Side-chain changes in a minibinder for a bacterial pterin-binding domain-containing protein

The target is a bacterial pterin-binding domain-containing protein.

Target sequence: MAGKIKMIIDRIVEVKTNGVTSLVPMTKAKLILIGINPLKYDETTADDPDIIDKLIKYAKESGIEIASK

Starting binder, 94 residues: SSEFRRYLLAFARGDDDFKSPREAAEAIKRLVTPFGDEKIEEAADRFVEAVDDGEDKAIEALRNLVRAVEKAKDDPEVGRLLAEALEQLIRELQ

Computed backbone of the complex, before any changes:
């Protein structure tokens, strides 16, 4: 299974920026603070459950609910 | 003033609950600290200090921080992302 990390990152950025594209670089950059380099992940990246759990927790702290499957 | 453009636009719209412009500047310093680069850390320290010297001095120090991050030798892709993020912030402060 692959690509879920990128999809979650994209969802977090989409919600936090809320259509304000000038906020996209900063919103991505803040993931580095929690140890997530957003530039490492694409649609072929394996679904590492530890990274996914970290992203889901981070999203939840911001009121973002990520569907788990 | 504008409380240094309202805590650096509520630390770039994370809507952080800062109590002062200095706290927002320290959050920016933490953002660049993982590089562990001495020049970046010096530029970040100068930015935090410059916040107390007025908005114009703080923006100048923030531009210097961007230049230091752009020259990062470790993880240049991350350096470009951080520089882009900080450049966008500077544009919105002016």
């Amino acid at each position: 299974m692959a690509g879920k990390i990128k999809m979650i990152i994209d969802r977090i950025v989409e919600v936090k920026t809320n259509g304000v594209t000038s906020l996209v670089p900063m919103t991505k950059a803040k993931l580095i603070l929690i140890g997530i380099n957003p530039l490492k992940y694409d649609e072929t990246t394996a679904d590492d459950p530890d990274i996914i759990d970290k992203l889901i927790k981070y999203a939840k702290e911001s009121g973002i609910e990520i569907a788990s499957k | 003033s504008s409380e240094f453009r309202r805590y650096l636009l509520a630390f770039a719209r994370g809507d952080d609950d800062f109590k002062s412009p200095r706290e927002a500047a320290e959050a920016i310093k933490r953002l660049v600290t993982p590089f562990g680069d001495e020049k970046i850390e010096e530029a970040a320290d100068r930015f935090v200090e410059a916040v107390d010297d007025g908005e114009d001095k703080a923006i100048e120090a923030l531009r210097n921080l961007v230049r230091a991050v752009e020259k990062a030798k470790d993880d240049p892709e991350v350096g470009r992302l951080l520089a882009e993020a900080l450049e966008q912030l500077i544009r919105e402060l002016q």

Nothing here has been assayed; all structures and effects on binding are a model's predictions.

Round 1. The change is leucine 81 to glycine, in the binder's helix 4, where Leu81 rests against the target's Pro25, Lys28, Ala29, Pro38 and Leu39. Were the binder to take on this change, the predicted result would be a large loss of binding. The variant cannot be placed reliably on the target. Glycine has no side chain, so it probably leaves this largely nonpolar patch unfilled, and it may also loosen the helix.

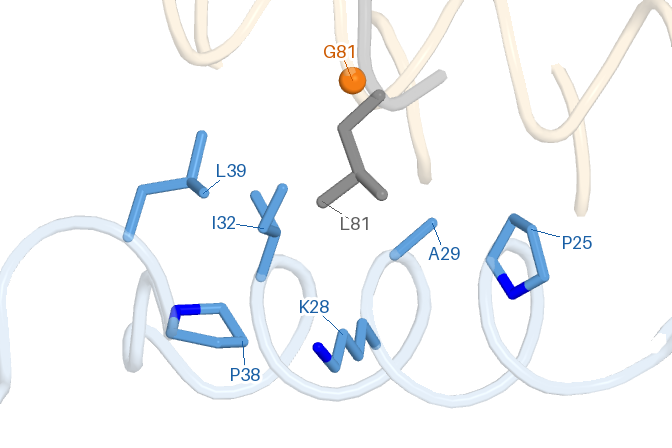
Leucine 81 to glycine beside target Pro25, Lys28, Ala29, Ile32, Pro38 and Leu39, with the old side chain gray, the new one orange and target residues blue. In every panel, a dashed line is a polar contact in that particular model; a bond that most other predictions lack is treated as absent in the text.

Round 2. Three changes are made in helix 4: glutamate 77 to asparagine, leucine 81 to glutamate and glutamate 84 to aspartate. Glu77 grazes target Leu39, Leu81 covers the patch just described, and Glu84 lies against target Pro25. The computed verdict is that the set is strongly destabilizing for binding. No dependable arrangement of the complex emerges. The cost of burying a charge at position 81 is a plausible cause, although the changes are not separated.

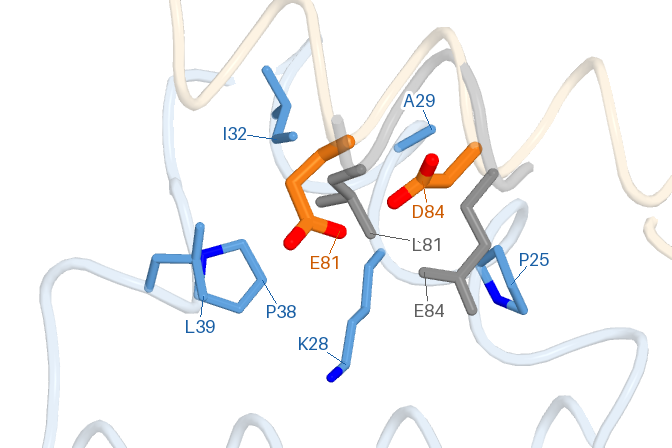
Leucine 81 to glutamate and glutamate 84 to aspartate, near target Pro25, Lys28, Ala29, Ile32, Pro38 and Leu39.

Round 3. The change is alanine 12 to leucine, in a binder loop where Ala12 contacts target Met26. Predicted affinity for the target improves, and the variant becomes the parent sequence. Leu12 keeps Met26 and also reaches target Leu23, while the binder's neighboring Phe11 gains contact with Met26. The longer side chain likely buries hydrophobic surface that alanine leaves exposed.

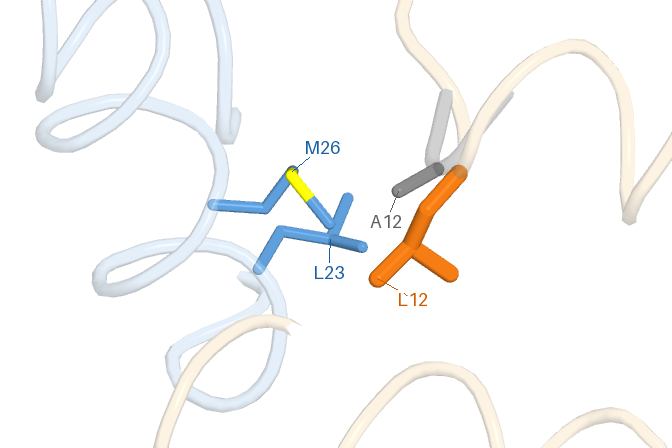
Alanine 12 to leucine, with target Leu23 and Met26.

Round 4. The change is leucine 81 to tyrosine. In the current parent, Leu81 contacts target Pro25, Lys28, Ala29 and Leu39. The variant's predicted affinity sinks below that of the parent sequence. Tyr81 touches the same residues, but the binder's Leu31 shifts from target Ala29 to Met26, and its Glu84 loses target Pro25. The bulky, rigid ring may fit this patch less well than leucine and disturb the surrounding packing.

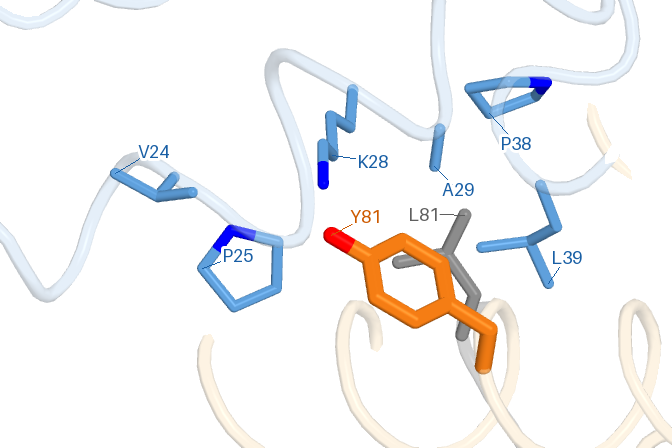
Leucine 81 to tyrosine, with target Val24, Pro25, Lys28, Ala29, Pro38 and Leu39.

Round 5. The change is threonine 33 to glycine, in the binder's helix 1, where Thr33 makes no lasting contact with the target. The variant is expected to bind about equally well, and the parent is kept. Gly33 is also out of contact, so the lost side chain probably contributes little to the interface.

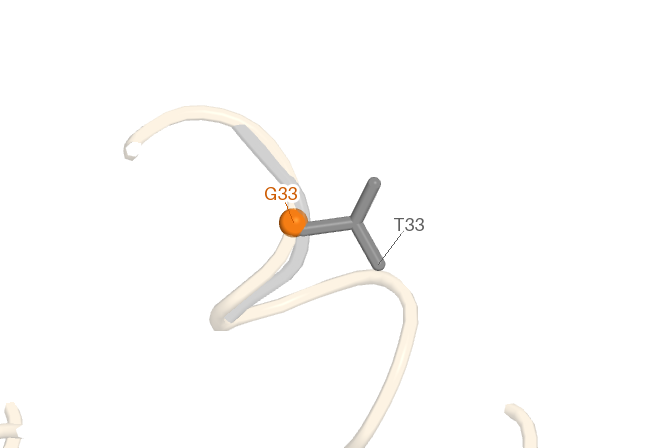
Threonine 33 to glycine, with no target residue near enough to draw.

Round 6. The change is glutamate 77 to aspartate, at a binder position that only brushes target Leu39. In the model, the variant binds about as strongly as the parent sequence, which is retained. Asp77 keeps both the charge and the faint contact, suggesting that side-chain length matters little at this edge of the interface.

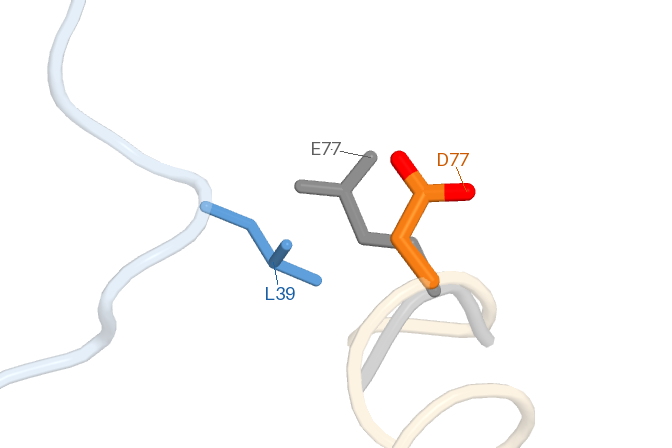
Glutamate 77 to aspartate, with target Leu39.

Round 7. The change is glutamate 84 to asparagine; the binder's Glu84 sits against target Pro25. Were the binder to adopt it, the model indicates essentially no change in binding, so the parent stands. Asn84 only skims Pro25. Elsewhere, binder Leu89 meets target Met26 and binder Glu92 hydrogen bonds to target Ser22, while binder Leu31 loses target Ala29 and binder Leu81 loses target Pro25 and Lys28. These shifts may offset one another, and the charge at position 84 appears dispensable.

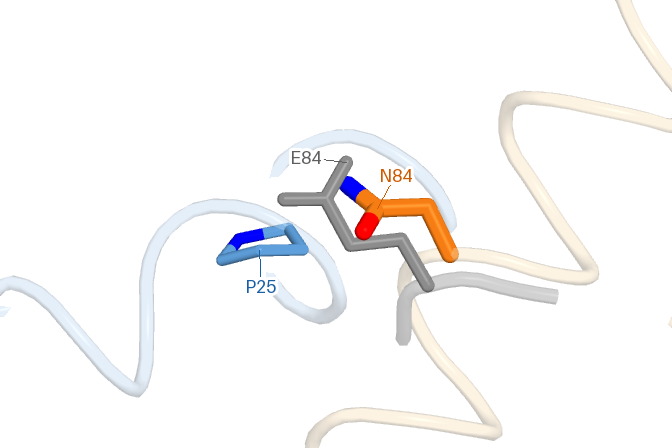
Glutamate 84 to asparagine, with target Pro25.

Round 8. The change is aspartate 15 to glutamate, in a binder loop where Asp15 has no consistent target partner. The computed verdict is neutral for binding, and the change is not carried forward. Glu15 finds no partner either, as might be expected when an acidic side chain outside the interface is merely lengthened.

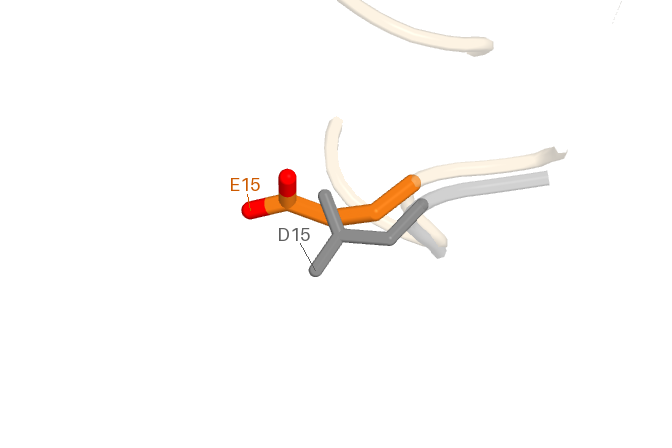
Aspartate 15 to glutamate, with no target residue within drawing range.

Round 9. The change is alanine 27 to methionine, in helix 1, where the binder's Ala27 has no steady contact with the target. Modelled affinity improves, and this variant, which also carries Leu12, becomes the parent sequence. Met27 lies against target Leu33. A nonpolar side chain larger than alanine appears to close a gap here and extend the hydrophobic interface.

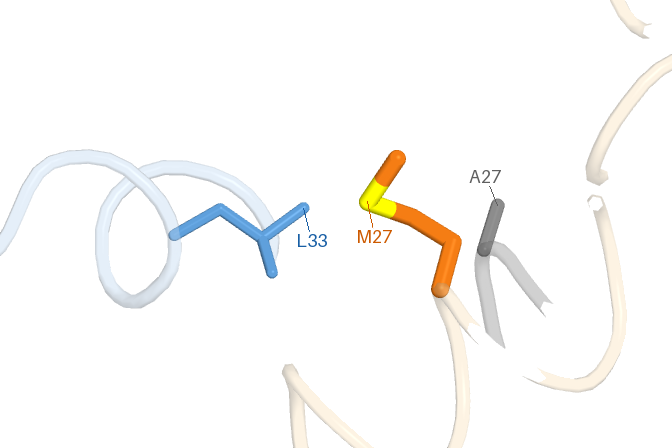
Alanine 27 to methionine, with target Leu33.

Round 10. The change is again glutamate 77 to aspartate, now in the Met27 background, where Glu77 still grazes target Leu39. The variant's predicted affinity stays about level with that of the parent, which is kept. Asp77 makes the same marginal contact, consistent with a peripheral role for this position.

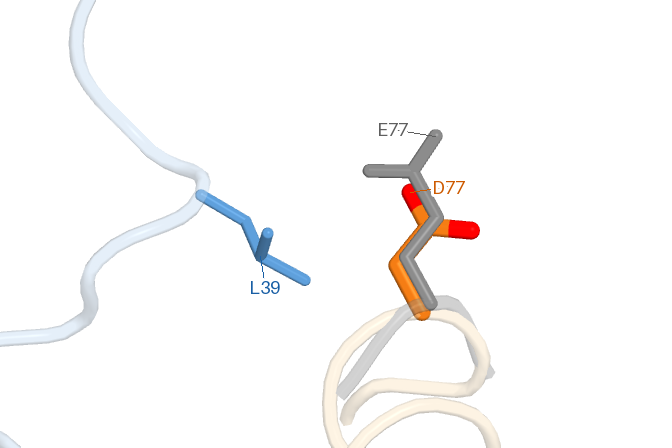
Glutamate 77 to aspartate in the Met27 background, with target Leu39.

Round 11. The changes are leucine 12 to isoleucine, phenylalanine 35 to tryptophan and glutamate 84 to aspartate. Binder Leu12 contacts target Leu23 and Met26, Phe35 in helix 1 has no regular partner, and Glu84 contacts target Pro25. The variant is expected to bind worse than the parent and is dropped. Ile12 keeps the same partners, Trp35 gains none, and Asp84 makes only slight contact with Pro25. That last difference explains little, since Asn84 is tolerated with a similarly slight contact. Isoleucine's branching near the backbone or tryptophan's bulk could contribute, but neither is isolated.

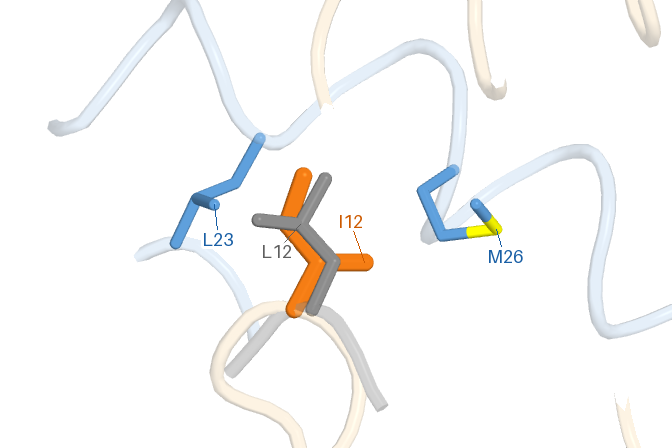
Leucine 12 to isoleucine, with target Leu23 and Met26.

Round 12. The changes are leucine 12 to isoleucine, aspartate 16 to glutamate and leucine 31 to valine. Binder Leu12 rests on target Leu23 and Met26, the loop residue Asp16 forms a salt bridge with target Lys30, and Leu31 in helix 1 contacts target Ala29 and Leu33. In the model, the variant binds far less strongly than the parent sequence. Ile12 and Val31 retain their partners, but Glu16 only brushes Lys30. Binder Pro34 gains target Ile32 as binder Leu82 loses it. The broken salt bridge and a looser fit of the shorter valine are possible causes, but the loss cannot be assigned to any one change.

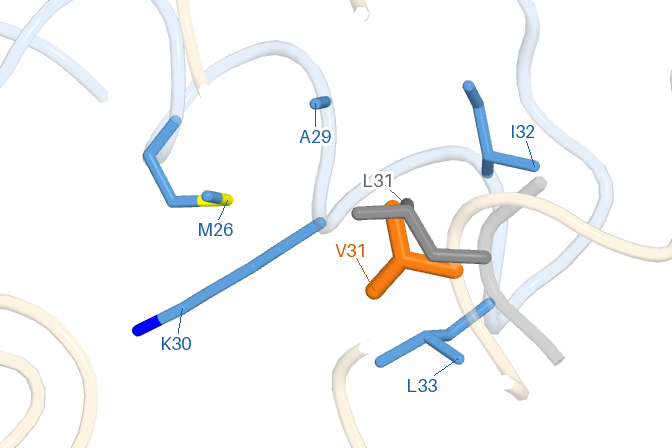
Leucine 31 to valine, with target Met26, Ala29, Lys30, Ile32 and Leu33.

Round 13. The changes are aspartate 75 to phenylalanine, leucine 81 to glycine and glutamine 88 to glutamate. The binder's loop residue Asp75 lightly touches target Asn37, Leu81 covers target Pro25, Lys28, Ala29 and Leu39, and Gln88 in helix 4 meets target Ser22. Were the binder to take on all three, a large loss of binding would be expected. The model finds no trustworthy placement for the variant. Gly81 alone has this effect in round 1 and is probably sufficient here, leaving the effects of the other changes unknown.

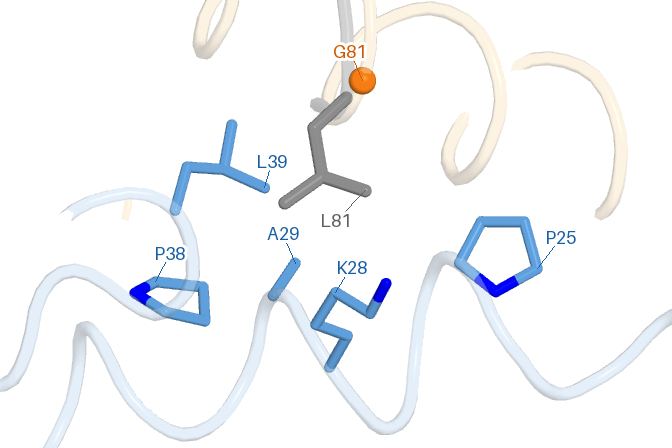
Leucine 81 to glycine, with the variant laid onto the earlier design's pose beside target Pro25, Lys28, Ala29, Pro38 and Leu39.

Round 14. The change is glutamine 88 to serine; the binder's Gln88 lies against target Ser22. The predicted verdict is neutral for binding, and the parent is unchanged. Ser88 skims target Ser22 and Pro25, binder Leu89 gains target Met26, and the salt bridge from binder Asp16 to target Lys30 disappears. A long side chain seems unnecessary at position 88, and losing the salt bridge is unlikely by itself to explain round 12.

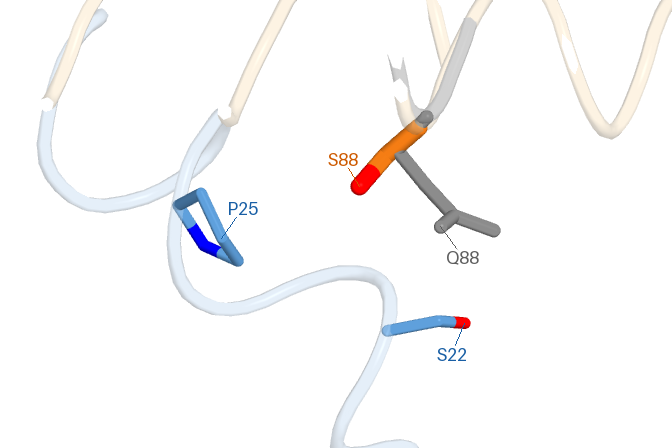
Glutamine 88 to serine, with target Ser22 and Pro25.

Round 15. The change is methionine 27 to valine, where the binder's Met27 contacts target Leu33. Computed affinity is roughly maintained, and methionine stays in the parent. Val27 still reaches Leu33, and binder Arg30 joins it there. Together with round 9, this suggests that the position rewards nonpolar contact with Leu33 without requiring methionine in particular.

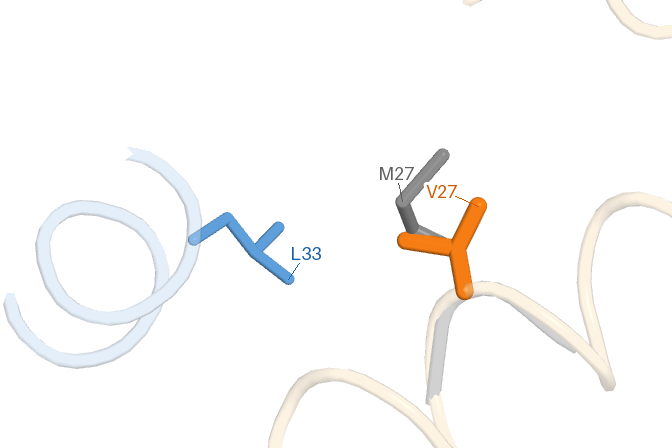
Methionine 27 to valine, with target Leu33.

Round 16. The change is glutamate 77 to leucine, at the binder position that brushes target Leu39. The variant's modelled affinity remains close to the parent's, and it is not adopted. Leu77 makes no closer contact with Leu39, although binder Pro34 picks up target Ile32. The position probably lies too far out for a hydrophobic side chain to bury much surface.

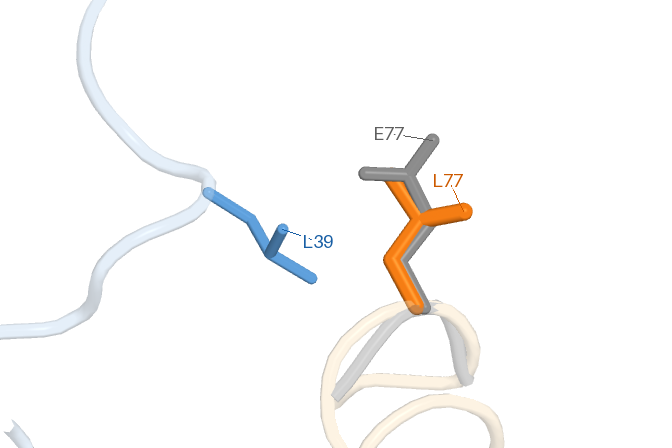
Glutamate 77 to leucine, with target Leu39.

Round 17. The change is glutamate 92 to lysine, near the end of helix 4, where Glu92 has only faint contact with target Ser22. The variant is predicted to bind about equally well, so the parent is retained. Lys92 is just as marginal, and again binder Leu89 gains target Met26 while the Asp16 salt bridge to target Lys30 is lost. Tolerance of a charge reversal suggests that position 92 is largely exposed to solvent.

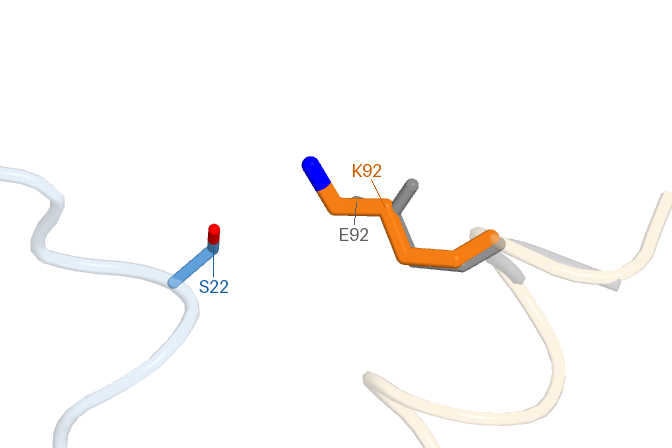
Glutamate 92 to lysine, with target Ser22.

Round 18. The changes, all in helix 4, are valine 78 to leucine, leucine 82 to alanine and alanine 85 to glycine. Val78 grazes target Ile32, Asn37 and Leu39, Leu82 rests on target Ile32, and Ala85 contacts target Pro25 and Met26. In the model, the variant binds more strongly than the parent sequence and replaces it. Leu78 sits firmly against target Ile32, Asn37 and Pro38. Ala82 only skims target Met26 and Ala29, and Gly85 does the same at Pro25 and Met26. In helix 1, Arg30 gains target Leu33, Pro34 gains target Ile32, and Leu31 trades target Ala29 for Met26. Adding bulk at 78 while removing it at 82 and 85 may let both helices settle more closely, but no single change can be credited.

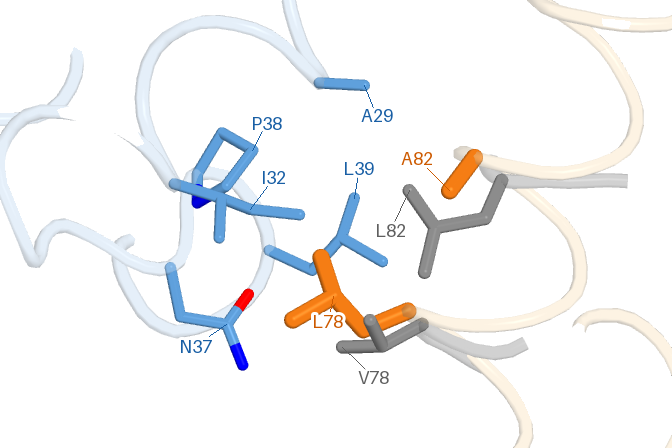
Valine 78 to leucine and leucine 82 to alanine, with target Ala29, Ile32, Asn37, Pro38 and Leu39.

The round 18 variant is the best design overall. It differs from the start by Leu12, Met27, Leu78, Ala82 and Gly85, and is predicted to bind far better, with a confidently modelled interface.

Final sequence: SSEFRRYLLAFLRGDDDFKSPREAAEMIKRLVTPFGDEKIEEAADRFVEAVDDGEDKAIEALRNLVRAVEKAKDDPELGRLAAEGLEQLIRELQ

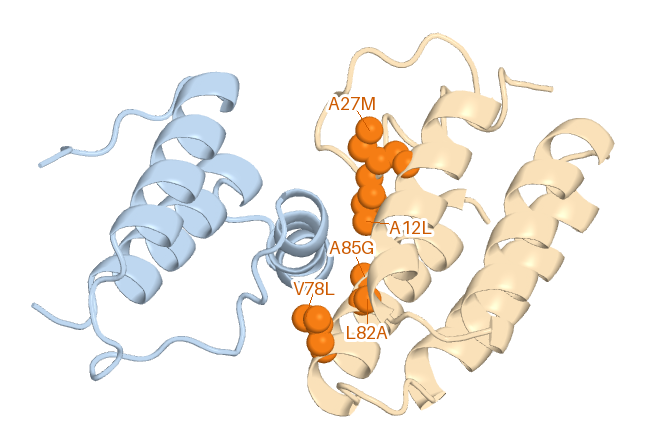
The final complex, with the target pale blue, the binder pale orange and side chains that differ from the start shown as orange spheres.

For this target, the predictions favor nonpolar coverage of the helical surface from Leu23 to Leu33 and of the adjoining loop at Pro38 and Leu39. The best-supported requirement is leucine at binder position 81, over target Pro25, Lys28, Ala29 and Leu39. Leucine is also favored at position 12, against target Leu23 and Met26, and methionine or valine at 27, against target Leu33. Leucine at 78, facing target Ile32 and Pro38, is favored in combination with small residues at 82 and 85.

In the final model, binder Phe11, Leu31 and Leu86 add nonpolar contact with target Met26, while Leu31, Pro34 and Phe35 cover target Ile32. Hydrogen bonds link binder Phe11 to target Lys30, through the backbone, and binder Asp75 to target Asn37, although their value is not tested separately.

The predictions argue against glycine or tyrosine at binder position 81 and, less directly, against a charge there. Isoleucine at 12 and valine at 31 warrant caution, though they appear only in unfavorable combinations. The single changes tried at binder positions 15, 33, 77, 84, 88 and 92 leave predicted binding about the same, so these outlying sites appear to offer little gain.